# A nanobody against the helical face of TnpV

The target is TnpV, a transposon-encoded protein from Ruminococcus, possibly represented here by a single domain. Its site is a mostly helical surface with a hydrophobic centre and polar, often charged, edges.

Target sequence: MEKNKDKIVIGQYGRMKELYLKYNKPKEYRRMVKEDELNSFLHKIDIIASEMEEDLAVRLAKGSGLTEEIKNTDPERWIGLMNNFRMCAREMVIKDIIEE

Starting nanobody: QVQLVESGGGLVQAGASLRLSCAASGSNAQGGPVFTGWYRQAPGKQRELVAAIFILDGDENYADSVKGRFTISRDRAKNMVYLQMNSLKPEDTAVYYCNFMRLFRGYITVSWGQGTQVTVSS

Here is the predicted structure of the unmutated complex.
């Protein structure tokens, strides 16, 4: 039985990509469904998008001049700053990866 | 690229107010900033982030030592960022720097000013 083949879990970015294809590129969407390629493609999108978001957030934090000293001396402030950089990264990933 | 010039520093007495300005000139056709902040560095100390604006959602962040006294603001039309500093204390003495950060297609560009001195005497 191919149980593990059918257990690919599609994350939030993959679900966003599926909706985008369905409504904005319906011929491509239907082809992927017909050829049983959709879940594999969406899983790949999940991986790429999630890795890009984290990489961008870290690079944005470093580019802003933050030091890890804040992480030790004011951890609540550090968490808030990093959450804001992740939001910036997420907006770019949606534009560049999800919406083409 | 974008050039930044700080102004508005000076020597003042404790309890006074100052308004720092950061003028951005030049252009990057690849879009506007995603982050701007004011930093300060006192003699013998590490540079610290004093106040910041995250441009996309307008969230502001302040160091605890300046909360309630300092306000960051932005005038997008004039490409200006301001730091209103009220109730100044001798420990606010430092060189103040502004920055702008841009993100375009995964590329990050950061611009810094040369700094403006703020000195608060007791």

Numbering is sequential along each chain and follows no antibody scheme. All structures and changes in binding are computed, and none has been checked by experiment. Each trial modifies the best design so far, called the reference.

## CDR3 and the hydrophobic centre

Trial 1 makes D59S/L103S/R105S. Binder L103 rests on target L60 and M92, while D59 only grazes target N84, and R105 target M92 and D96. The set is predicted to be severely damaging, and no reliable pose emerges. Losing the leucine's hydrophobic bulk is a plausible cause, though it is not isolated.

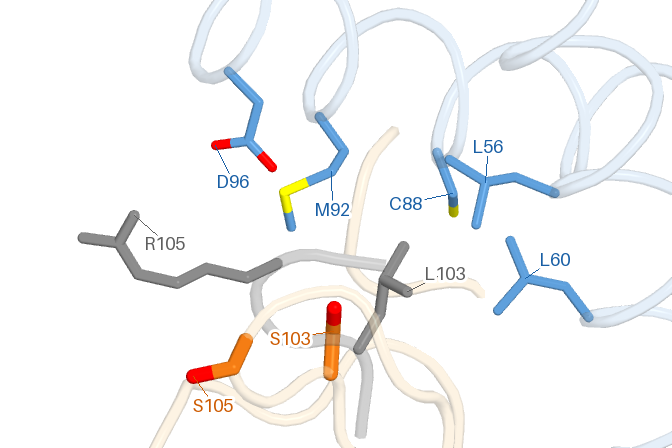
L103S/R105S overlaid on the reference pose, with old side chains gray, new ones orange, and target L60, M92 and D96 blue. Each close-up shows one of several predicted models, with close polar atoms joined by dashes; the discussion ignores those that don't recur across predictions.

Trial 2 introduces T36I/D57N/M101L. Binder T36 has no lasting contact, D57 brushes target N84 and M87, and M101 lies against target L60, G63, S64 and F85. This is predicted to be highly advantageous, and all three substitutions enter the reference. N57 hydrogen-bonds to target N84 and packs against M87, L101 keeps the methionine's partners, and binder V34 gains target C88. A neutral amide may be easier to bury than a carboxylate, and leucine is less flexible than methionine, but their contributions cannot be separated.

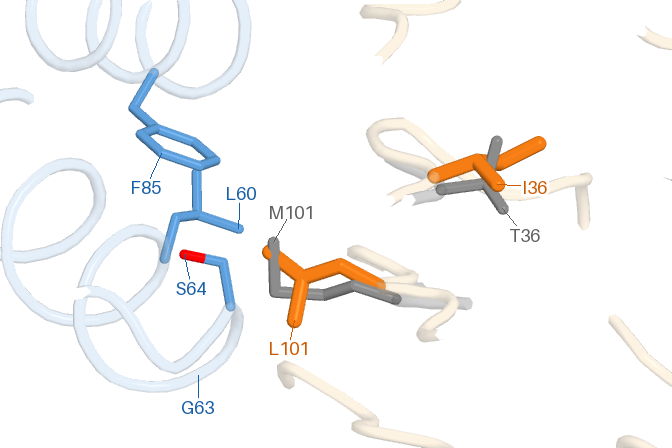
M101L/T36I, shown with target L60, G63, S64 and F85.

In trial 3, L56H/L103F replaces two binder leucines, the first touching target M87 and E91, the second target L60 and M92. The pair is predicted to be harmful. H56 gains a hydrogen bond to target N84, but F103 trades target L60 for L56 and D96. Binder N57 and L101 also lose target M87 and F85 respectively, suggesting that the rings disturb neighbouring packing.

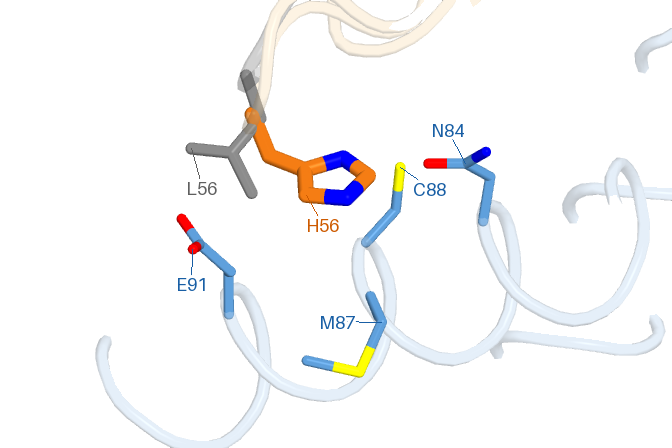
Binder L56H beside target N84, M87, C88 and E91.

Trial 4 combines F35L/R105S/G106E. Binder F35 covers target S64 and F85, whereas R105 and G106 only skim the region around target M92 and D96. The result is predicted to be damaging. S105 hydrogen-bonds to target D96 and the E106 backbone to target R59, but L35 loses target S64. Polar bonds at the edge may not repay lost aromatic packing.

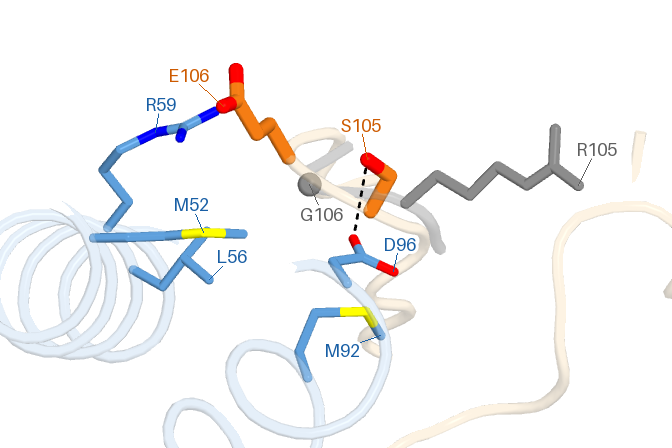
G106E/R105S near target R59, M92 and D96.

Trial 5 tests L56R/L101E/V110T. Binder L56 touches target M87 and E91, L101 the patch around target L60 and F85, and V110 target G63. These substitutions are predicted to be very harmful. R56 forms a salt bridge with target E91 and T110 keeps its contact, but E101 loses target L60 and F85 while bonding to the S64 backbone. Placing a charge in that hydrophobic patch is probably costly.

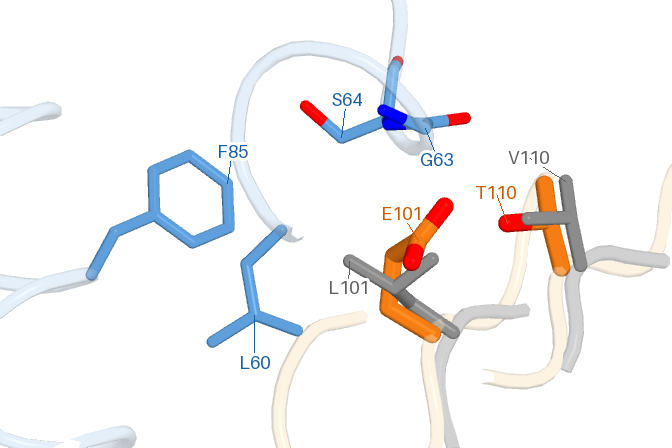
L101E/V110T with target L60, G63, S64 and F85.

## The CDR3 tip and the CDR2 flank

Trial 6 makes G106F/I108V, where the glycine lightly touches target L56, R59, M92 and D96 and the isoleucine rests on target R59 and L60. The pair is predicted to be tolerated, with no clear gain, so the reference stays. F106 spreads over target M52, L56, M92, V93, D96 and I97, and V108 keeps its partners. The contacts do not explain why the extra packing brings no benefit.

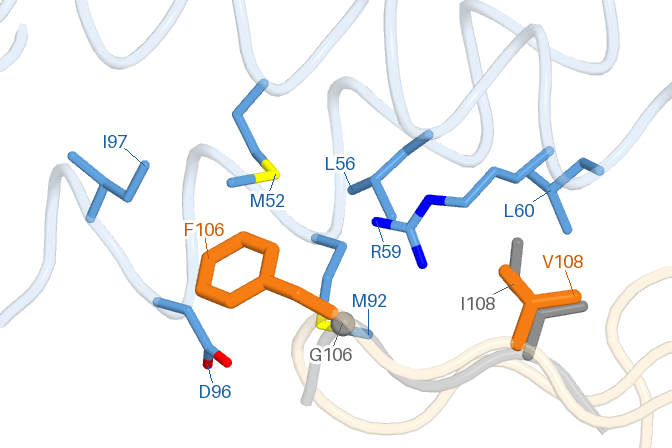
G106F/I108V among target M52, L56, R59, L60, M92 and I97.

Trial 7 brings in F54Y/N61D/R105H. Binder F54 sits on target L81, N84 and F85, N61 hydrogen-bonds to target R77, and R105 grazes target D96. Together they are predicted to be strongly damaging. Yet Y54 bonds to the target L81 backbone, D61 forms a salt bridge with target R77, and H105 bonds to target D96. These contacts offer no explanation, though stripping water from the new polar groups may cost more than the bonds return.

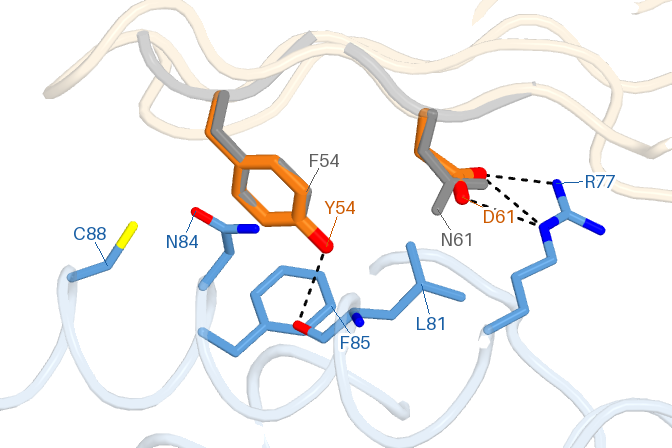
F54Y/N61D facing target R77, L81, N84 and F85.

In trial 8, I55T/I108V changes one isoleucine with no persistent contact and another lying on target R59 and L60. It is predicted to be harmless, about level with the reference, and is not kept. T55 makes no stable contact and V108 retains both partners, so the lost methyl group at 108 seems dispensable.

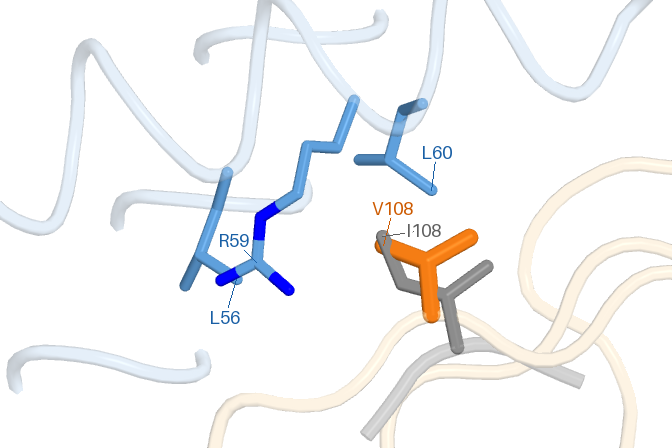
I108V against target L56, R59 and L60.

Trial 9 applies N57D/N99I/L103A. Binder N57 bonds to target N84, N99 brushes target G63 and S64, and L103 contacts target L60 and M92. The combination is predicted to be severely harmful, and the complex cannot be modelled with confidence. Alanine may leave a hydrophobic gap, and restoring the charge at 57 could add to the cost.

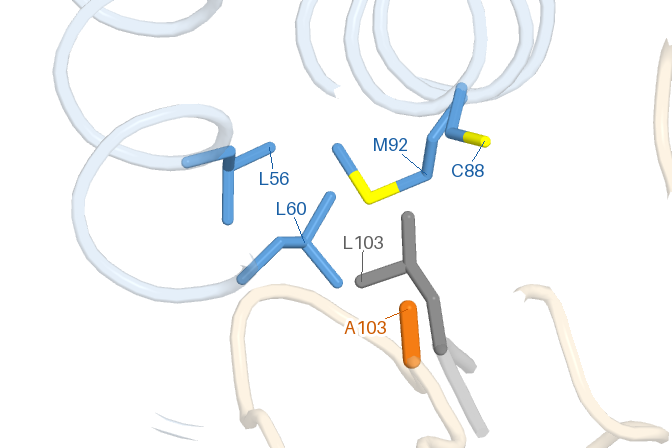
L103A overlaid on the reference pose, with target L56, L60, C88 and M92.

## The surface around target L60 and F85

Trial 10 makes F35V/L103F, altering the binder's ring on target S64 and F85 and its leucine on target L60 and M92. This is predicted to be very damaging. V35 loses target S64, F103 again leaves target L60, and binder L101 and V110 shed contacts too. Shrinking one side chain while enlarging another probably spoils the fit.

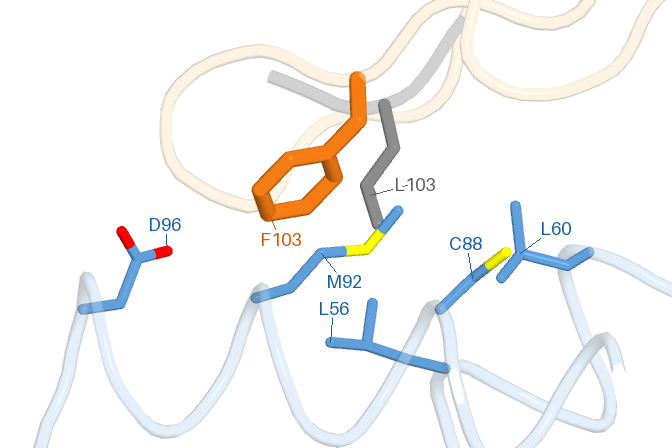
L103F with target L56, L60, M92 and D96.

Trial 11 introduces F54N/L101S/V110Q. Binder F54 and L101 both touch target F85, and L101 and V110 share target G63. The trio is predicted to be highly damaging and yields no dependable pose. Turning three nonpolar side chains polar likely removes much of the drive to bury this surface.

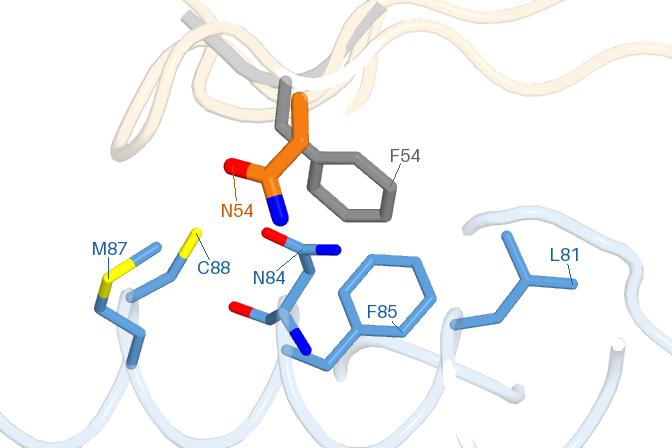
F54N placed on the reference pose, beside target L81, N84 and F85.

Trial 12 pairs R102Y/G106F. Binder R102 has no stable target contact, and G106 only skims the surface near target R59 and M92. The pair is predicted to be helpful and joins the reference. F106 covers target M52, L56, M92, V93 and D96, with a backbone hydrogen bond to R59. Elsewhere, binder N99 gains a bond to the target S64 backbone, while a few contacts lapse, including binder L101 with target F85. Y102 has no steady contact, but since G106F brought no gain alongside I108V, the tyrosine may contribute indirectly, perhaps by shaping the loop.

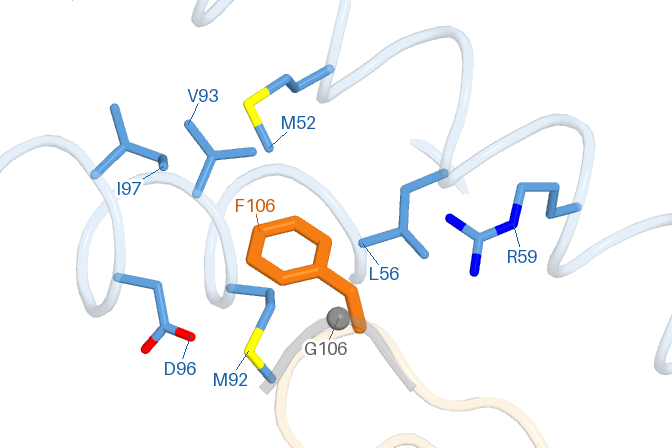
G106F amid target M52, L56, R59, M92, V93 and D96.

Trial 13 tests V34M/L101I. Binder V34 now only grazes target L60 and C88, and L101 lies on target L60, G63 and S64. The change is predicted to be harmful. M34 reaches target L60, F85 and C88 and I101 keeps its partners, but binder Y39, L49 and N99 lose contacts along target S64 to L66. Added bulk or altered branching may nudge the binder off that stretch.

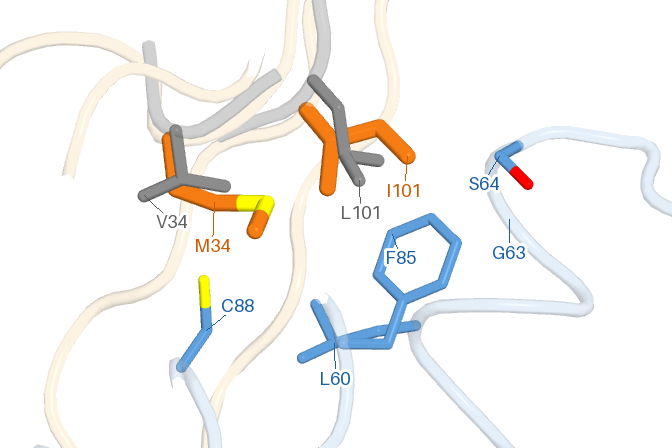
L101I/V34M with target L60, G63, S64, F85 and C88.

## Across CDR2 and CDR3

Trial 14 makes F54Q/N61Y/L101Y. Binder F54 covers target L81, N84 and F85, N61 bonds to target R77, and L101 fits against target L60, G63 and S64. The set is predicted to be strongly harmful, with no trustworthy pose. The glutamine may give up hydrophobic packing while the tyrosines crowd their sites.

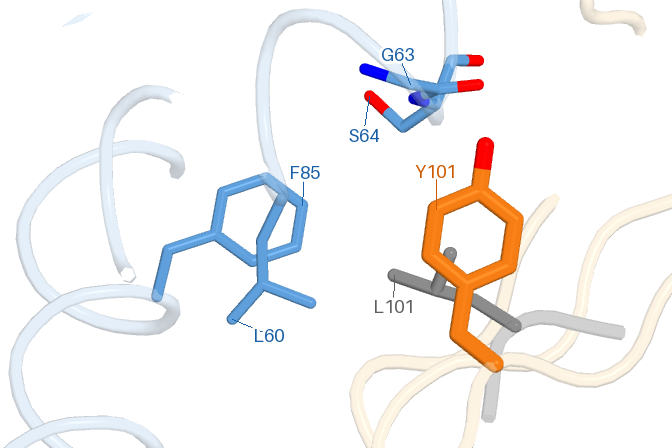
L101Y near target L60, G63, S64 and F85.

In trial 15, L56I/T109S alters the binder leucine on target M87 and E91 and a threonine with no lasting contact. It is predicted to be tolerated, essentially neutral, and the reference is unchanged. I56 keeps both partners and adds target C88, suggesting that this site accepts either aliphatic shape.

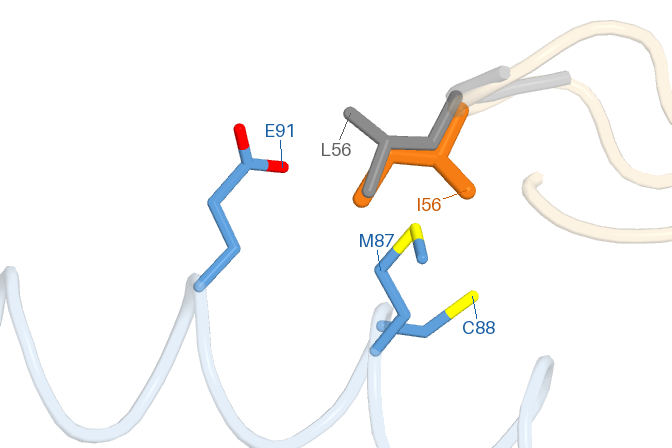
Binder L56I beside target M87, C88 and E91.

Trial 16 combines F35L/L103F/I108L. Binder F35 rests on target S64 and F85, while L103 and I108 both contact target L56 and L60. These substitutions are predicted to be very damaging. L35 keeps its partners, but F103 loses target L60, L108 makes only glancing contact, and binder N99 loses its hydrogen bond. All three remain hydrophobic, so shape is the likely problem.

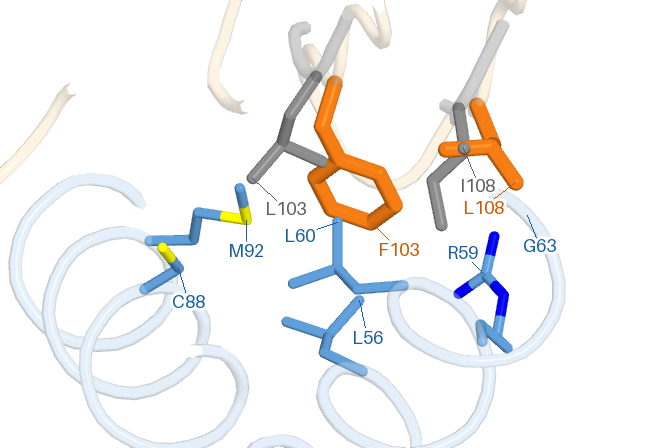
L103F/I108L with target L56, R59, L60 and M92.

Trial 17 applies F35V/N61R/L103G. Binder F35 touches target S64 and F85, N61 target R77 and L81, and L103 target L56, L60 and M92. The variant is predicted to be severely harmful and cannot be placed reliably. Two hydrophobic side chains shrink and a positive charge arrives beside target R77, any of which could contribute.

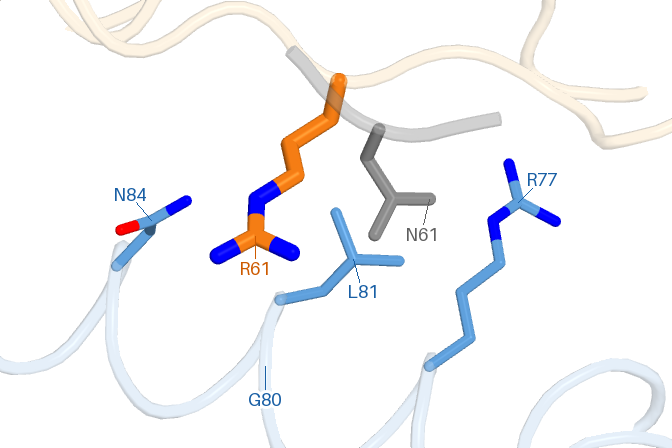
N61R with target R77, G80, L81 and N84.

## What this surface wants

The best design comes from trial 12 and carries T36I/D57N/M101L/R102Y/G106F. Together these are predicted to be highly advantageous over the start, with a confidently modelled interface.

Final sequence: QVQLVESGGGLVQAGASLRLSCAASGSNAQGGPVFIGWYRQAPGKQRELVAAIFILNGDENYADSVKGRFTISRDRAKNMVYLQMNSLKPEDTAVYYCNFLYLFRFYITVSWGQGTQVTVSS

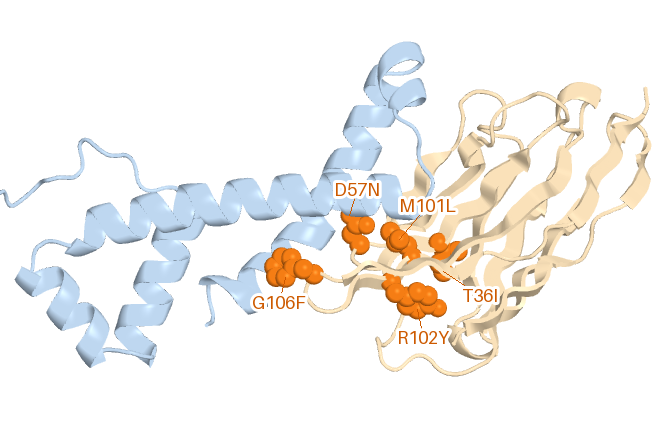
The whole final complex, with the target pale blue, the binder pale orange and side chains that differ from the start as orange spheres.

The predictions favor a closely fitted hydrophobic centre: binder F35 and F54 against target F85, and binder L101 and L103 against target L60. Isoleucine or valine suits binder position 108, and leucine or isoleucine suits 56. Binder F106 extends the packing toward target M52 and V93, though its modelled gain appears only alongside Y102.

At the edges they favor neutral amides, with binder N57, N61 and N99 bonding to target N84, R77 and the S64 backbone respectively. Binder framework residues Y39 and L49 add hydrogen bonds, and binder R105 pairs with target D96.

They disfavor polar or charged side chains in the centre, smaller residues at binder position 35, and either shrinking L103 or making it aromatic. Every trial changes several residues, so these preferences are inferences, but extra hydrogen bonds and salt bridges repeatedly fail to improve predicted binding when central packing is disturbed.